Shaping a minibinder against a DNA topoisomerase

The starting design is a 78-residue helical minibinder that rests its first two helices against a mostly helical segment of an ATP-hydrolyzing DNA topoisomerase from Actinomycetota.

Target sequence: MTDDVRRAKDRLLHNLRLQEHVFAGVAAALPRWLEVCGAVAESEDRADAVARVGALLDLDAEQATAVLDLQVRRFSRGERADIDEQLAELRQQIDAVDLGV

Starting binder: SDEQLDVVLNVLQRYLRRRGFDLPLAERAELVEELIVEAVEIVARYPNAGPEELRRISRRSIAEVVRRVRRRRRRRRA

On the binder's first helix, Asp2 and Asp6 form salt bridges with the target's Arg11, while Leu5 and Leu9 rest on its Ala8. The second helix spans both ends of the target chain, with Leu25 and Ala29 against the target's Ala96 and Leu99, and Ile36 against its Ala8, Lys9 and Leu12.

Structures and outcomes are computed, not measured, with each effect drawn from a comparison of modelled interfaces. Every variant is built on the best design so far and judged against it. Swaps always refer to the binder.

What does D2Y+D6Q+Q13S+V37Y do? Both aspartates pair with the target's Arg11, Gln13 hydrogen-bonds to its Gln19, and Val37 rests on its Val5. The modelled interface deteriorates sharply, and no reliable placement emerges. Removing both acids from beside an arginine is a plausible cause.

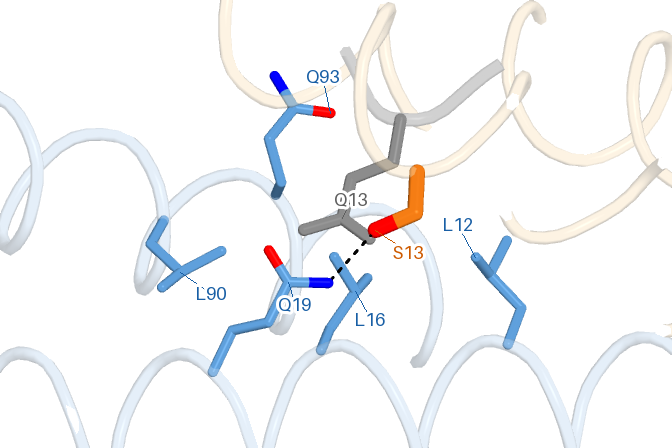
Q13S near the target's Leu16 and Gln19, with the old side chain gray, the new one orange and target residues blue. In every panel, a dashed line is a polar contact in that particular model; a bond that most other predictions lack is treated as absent in the text.

How does L16I+L25A+A26Y+I36Y fare? Leu25 and Ile36 sit in the patches just described, while Leu16 and Ala26 only graze the target. This variant is predicted to bind far worse, with no dependable binding mode. Alanine may leave a gap at 25, and tyrosine may crowd 36.

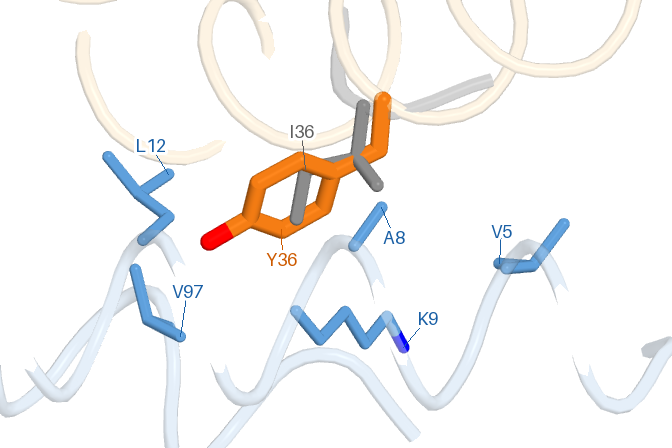
I36Y with the target's Ala8, Lys9 and Leu12.

What about G20R+E33S+A44K+P51L? Gly20 brushes the target's Glu89 and Glu33 its Gly100, while the other two make no lasting contact. The predicted effect is positive, and all four swaps carry forward. Ser33 now lies against the target's last residue, Val101, and hydrogen-bonds to its backbone. A small, uncharged hydroxyl probably suits this chain end, though the gain belongs to the set.

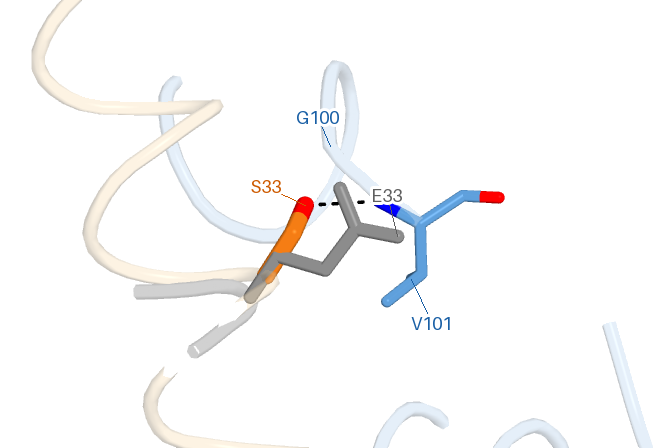
E33S beside the target's Gly100 and Val101.

What happens with R28Q+A29G+S33R+I36L? Arg28 now only skims the target's Gln92 and Ala96, Ala29 rests on its Ala96 and Leu99, and Ser33 and Ile36 both reach its Val101. The variant underperforms in silico. Neither Arg33 nor Leu36 holds the target's Val101, Leu36 also leaves its Leu12, and Gly29 makes only faint contact. The looser fit likely explains the decline.

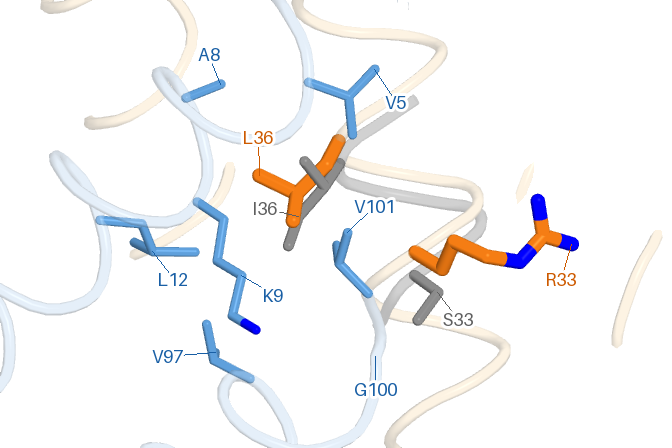
I36L and S33R with the target's Leu12, Gly100 and Val101.

Where does D2S+L5D+L12E+V40T lead? Asp2 pairs with the target's Arg7 and Arg11, Leu5 meets its Ala8, Leu12 grazes its Leu12, and Val40 covers its Asp4 and Val5. The modelled interaction gets much weaker, and the binder's position becomes uncertain. Acids replacing leucines may be costly, since burying a charge means stripping away its water.

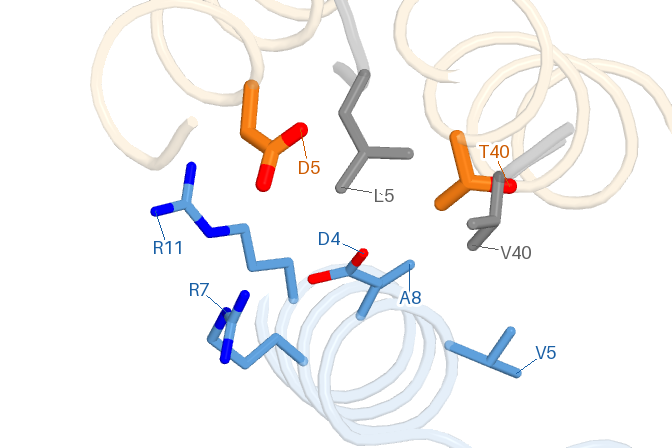
V40T and L5D with the target's Asp4, Val5 and Ala8.

How does L16I+R17Q+I36V+V37N compare? Leu16 lies lightly on the target's Glu89 and Gln93, Arg17 hydrogen-bonds to its Gln19, Ile36 reaches its Leu12 and Val101, and Val37 covers its Val5. The predicted effect is negative. Val36 falls short of both those partners, Asn37 hardly meets the target's Val5, and Ser33 loses its backbone bond. Shorter or more polar side chains seem to leave this nonpolar patch poorly covered.

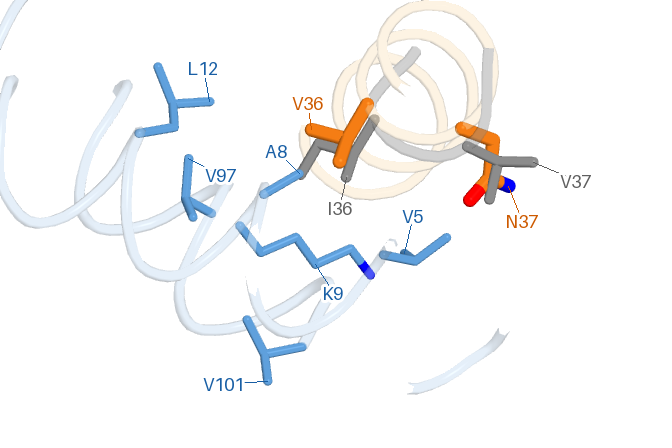
I36V and V37N with the target's Val5, Leu12 and Val101.

What comes of R18A+R19N+V32A+R73V? The three arginines have no regular target partner, and Val32 sits on the target's Val97. The modelled interface improves, making this the best design so far. Ala32 keeps that contact, Asn19 brushes the target's Glu89, and Gln13 loses its bond to the target's Gln19. Alanine may let the helices sit closer, but the contacts offer no clear explanation.

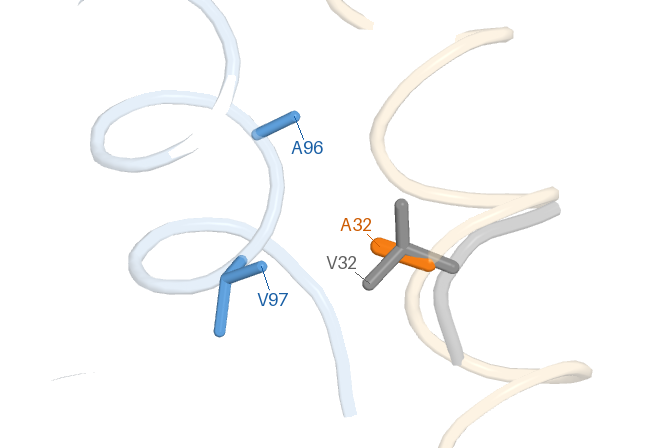
V32A with the target's Ala96 and Val97.

And D6I+R28E+A29V+K44Y? Asp6 pairs with the target's Arg11, and Lys44 now pairs with its Asp4. Arg28 and Ala29 lie by the target's Ala96. The predicted effect is strongly negative, leaving no trustworthy arrangement. Both salt bridges become impossible, and Glu28 may be repelled by the target's nearby Glu89.

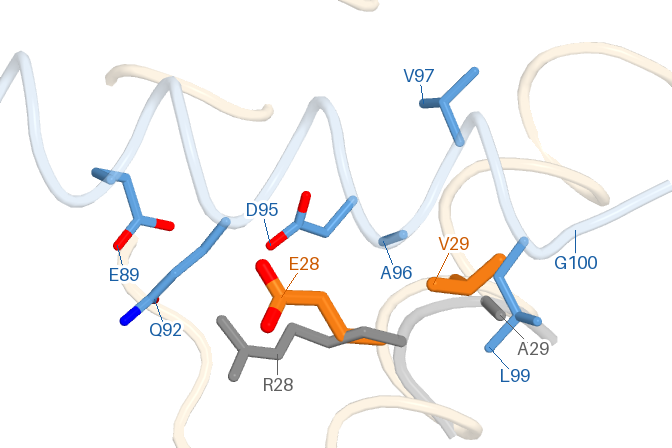
A29V and R28E, laid onto the earlier design's pose, with the target's Glu89, Ala96 and Leu99.

What does L5Y+L12K+R28F+V37A bring? Leu5, Leu12 and Val37 rest on the target's Ala8, Leu12 and Val5 respectively, and Arg28 skims its Gln92 and Ala96. The variant underperforms badly in silico and finds no convincing fit. Putting a charge into the leucine-to-leucine contact is one suspect among several.

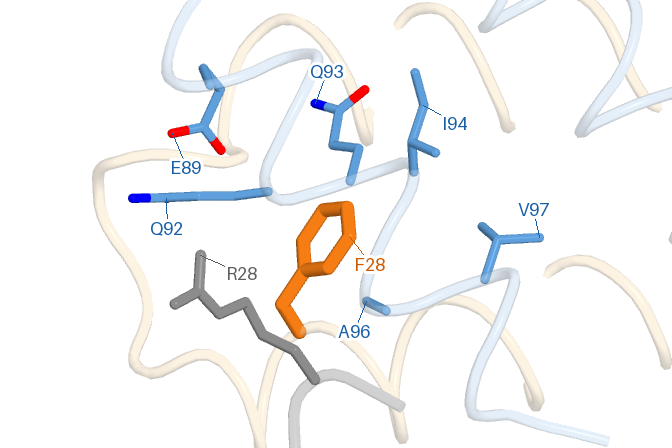
R28F, laid onto the earlier design's pose, with the target's Glu89, Gln92 and Ala96.

How does the interface respond to L9V+L16I+R17G+N19F? Leu9 lies along the target's Arg11, Leu16 meets its Gln93, Arg17 bonds to its Gln19, and Asn19 brushes its Glu89. Predicted binding is essentially unchanged, and the swaps are not kept. Val9 touches the target's Arg11 and Leu12, and Ile16 its Gln93 and Val97. Gly17 gives up the bond to the target's Gln19, but Gln13 regains one, so losses and gains may cancel.

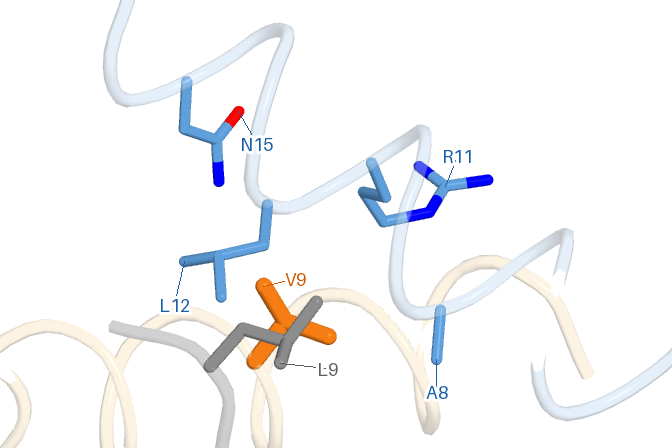
L9V with the target's Arg11, Leu12 and Asn15.

What is the effect of Y15Q+D22A+P24N+V40A? Only Val40 has steady partners, the target's Asp4 and Val5. This variant outperforms in silico, and its swaps are adopted. Ala40 keeps both partners. Leu5 gains the target's Arg11, Leu9 its Leu12, and Asp6 a hydrogen bond to its Asn15, although Lys44 loses its salt bridge. The smaller side chain may let the first helix settle in, but the other swaps could also contribute.

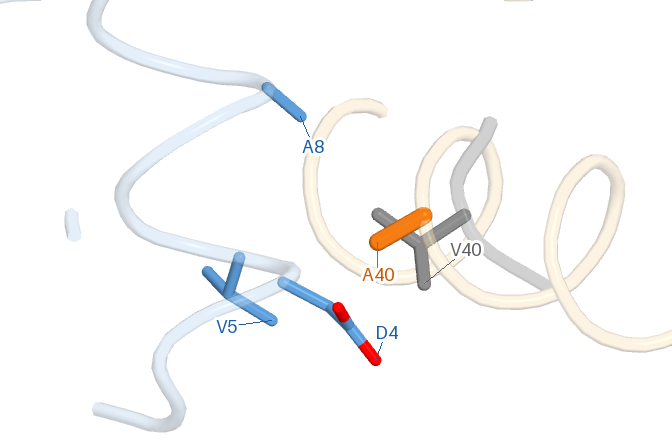
V40A with the target's Asp4, Val5 and Ala8.

What follows from D6R+L12K+R20S+L25Q? Asp6 engages the target's Arg11 and Asn15, Leu12 its Leu12, Arg20 its Glu89, and Leu25 its Asp95, Ala96 and Leu99. The modelled interface deteriorates severely, with no settled placement. Arg6 would face a like charge, and both leucine contacts turn polar, any of which could be responsible.

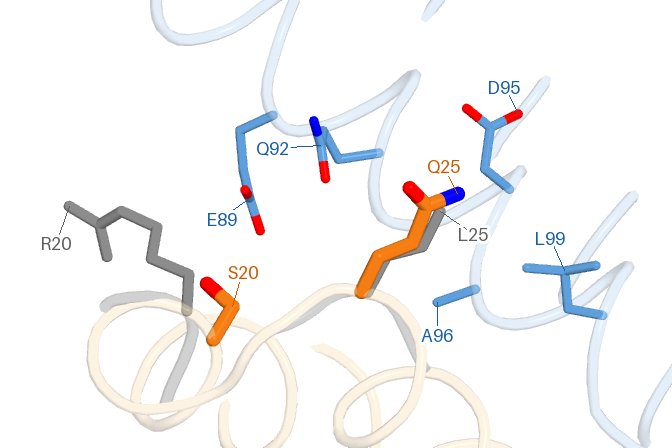
L25Q and R20S, laid onto the earlier design's pose, with the target's Glu89, Ala96 and Leu99.

How does L12A+R17H+R28M+S33E turn out? Leu12 meets the target's Leu12, Arg17 leans on its Glu89, Arg28 now forms a salt bridge with that glutamate, and Ser33 bonds to its Val101 backbone. The design is predicted to bind much worse. Ala12 loses touch, Met28 cannot make the salt bridge, and Glu33 stays in contact without the hydrogen bond. Arg20 pairs with the target's Glu89 instead, apparently too little to compensate.

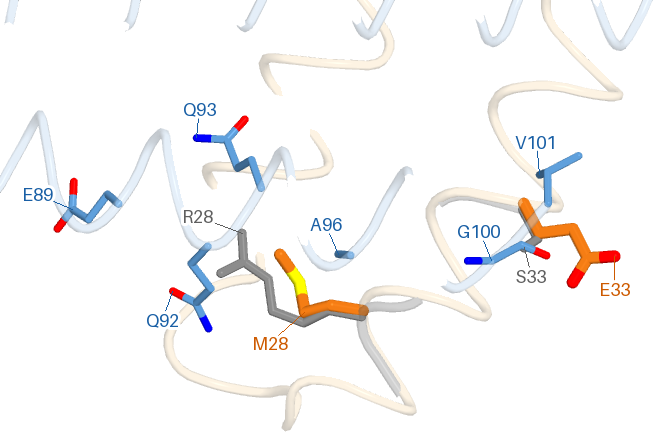
S33E and R28M with the target's Glu89, Ala96 and Val101.

What about L9H+R17I+F21L+V37T? Leu9 rests on the target's Arg11 and Leu12, Arg17 on its Glu89 and Val37 on its Val5, while Phe21 grazes its Glu85. The modelled interaction gets far weaker. His9 adds a hydrogen bond to the target's Ala8 backbone and Thr37 stays on its Val5, but the binder's Leu12 loses its partner. Polar groups probably suit these greasy spots poorly, even when they find a bond.

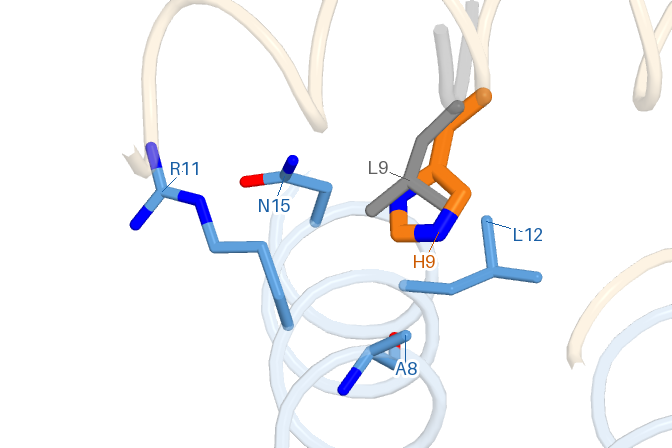
L9H with the target's Ala8, Arg11 and Leu12.

What does A22D+A29R+A32V+I36L change? Ala22 has no partner, Ala29 sits on the target's Ala96 and Leu99, Ala32 on its Val97, and Ile36 reaches its Val101. The predicted effect is negative. Arg29 and Val32 keep their partners, but Leu36 misses the target's Val101. The binder's Leu12, Leu25 and Arg28 also lose contacts, suggesting that added bulk nudges the helices out of place.

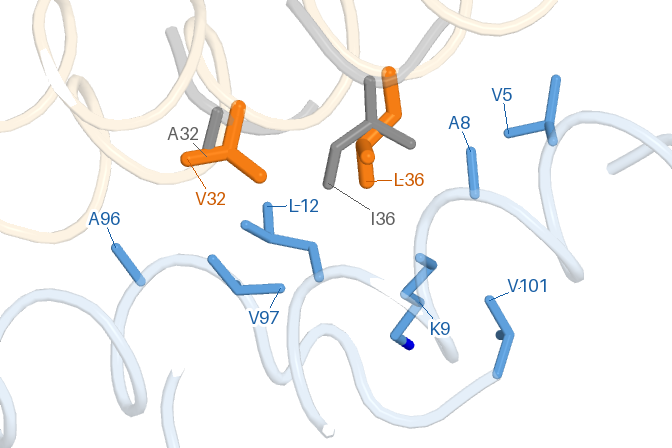
I36L and A32V with the target's Leu12, Val97 and Val101.

How does S1D+L5Q+R28H+I36V do? Ser1 brushes the target's Arg7, Leu5 covers its Ala8 and Arg11, Arg28 pairs with its Glu89, and Ile36 links its Leu12 and Val101. The variant underperforms by a wide margin in silico. Gln5 leaves the target's Ala8, His28 makes no salt bridge, and Val36 again misses both those partners. Arg17 and Arg20 now pair with the target's Glu89, which seemingly cannot make up for the lost packing.

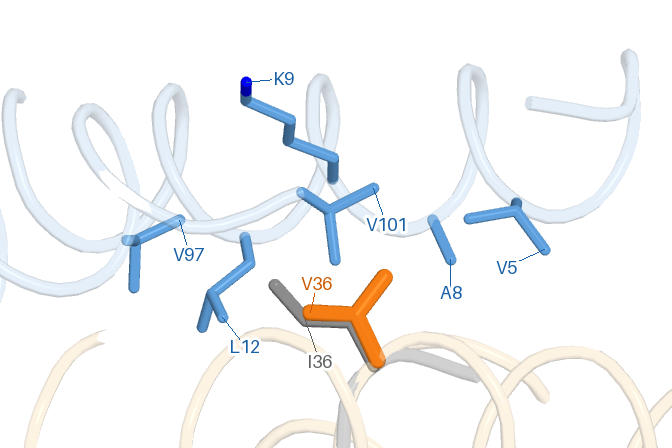
I36V with the target's Ala8, Leu12 and Val101.

What results from S1N+L5Y+L12F+L25I? Ser1 lies near the target's Arg7, while the leucines cover its Ala8 and Arg11, its Leu12, and its Asp95, Ala96 and Leu99, respectively. The modelled interface deteriorates. Tyr5 adds the target's Arg7, but Phe12 has no lasting contact and Ile25 keeps only the target's Ala96. Shape appears to matter here as well as greasiness.

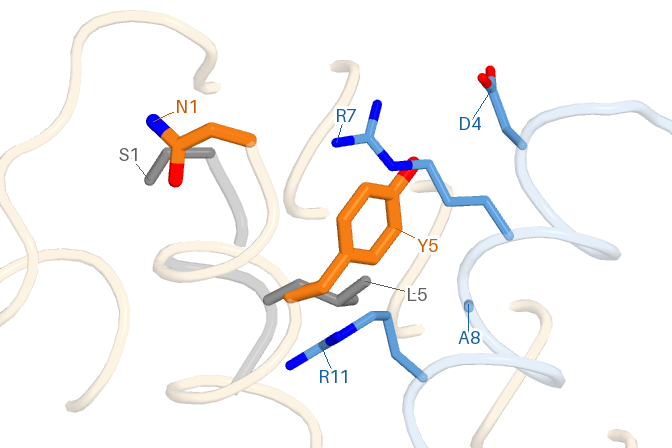
L5Y and S1N with the target's Arg7, Ala8 and Arg11.

Where does A29K+S33E+I36L+K44R land? Ala29 sits on the target's Ala96 and Leu99, Ser33 and Ile36 hold its Val101, and Lys44 grazes its Asp4. It is predicted to bind worse. Glu33 lacks the backbone bond, Leu36 again misses the target's Val101, and Leu25 slips off its Asp95 and Leu99. Lys29 reaches the target's Gly100, but longer side chains at 29 and 33 probably disturb the close fit.

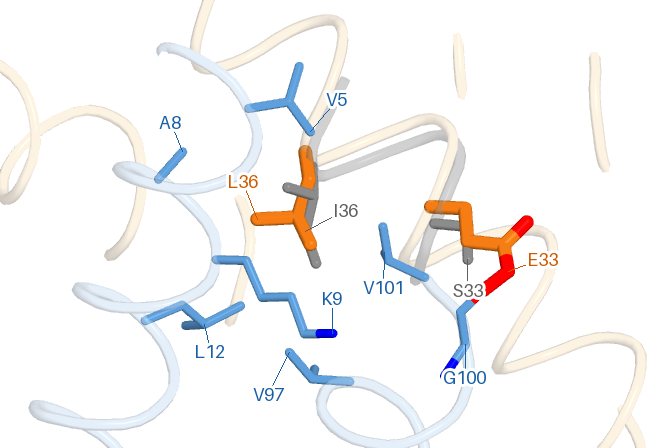
I36L and S33E with the target's Leu12, Gly100 and Val101.

The best design overall combines G20R+E33S+A44K+P51L, R18A+R19N+V32A+R73V and Y15Q+D22A+P24N+V40A. It is predicted to bind far better than the start, with a confidently modelled interface.

Its sequence is: SDEQLDVVLNVLQRQLRANRFALNLAERAELASELIVEAAEIVKRYPNAGLEELRRISRRSIAEVVRRVRRRVRRRRA

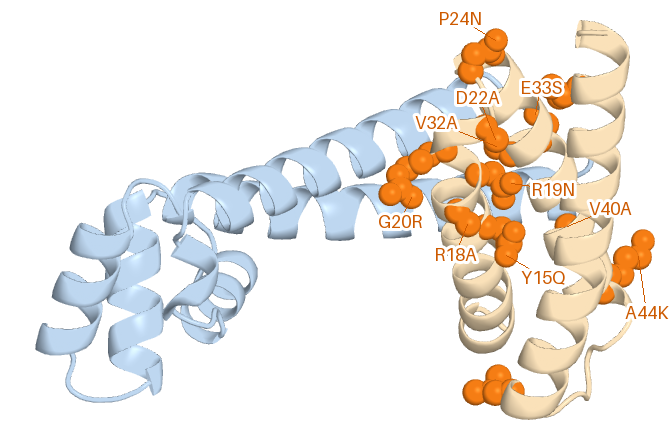
The whole final complex, with the target pale blue, the binder pale orange and side chains that differ from the start as orange spheres.

Since swaps always came in groups, the preferences at single positions are inferences. The predictions favor a nonpolar core, with the binder's Leu5, Leu9 and Leu12 against the target's Ala8, Arg11 and Leu12, Val37 on its Val5, and Leu25 on its Ala96 and Leu99. Isoleucine suits 36, where it ties the target's Leu12 to its Val101 as leucine and valine do not. Small residues are favored nearby: alanine at 29, 32 and 40, and serine at 33 to bond with the target's terminal backbone.

Around that core, the predictions favor complementary polar groups: the binder's Asp2 and Asp6 facing the target's Arg7 and Arg11, Gln13 bonding to its Gln19 and Gln93, and Arg28 pairing with its Glu89. Positions 9, 16, 17 and 19 show some latitude, having changed together without a clear effect. The things to avoid are charged or polar groups in the nonpolar core, long side chains at 29 and 33, reshaping at 12, 25 or 36, and loss of the charges that face the target's Arg11 and Glu89.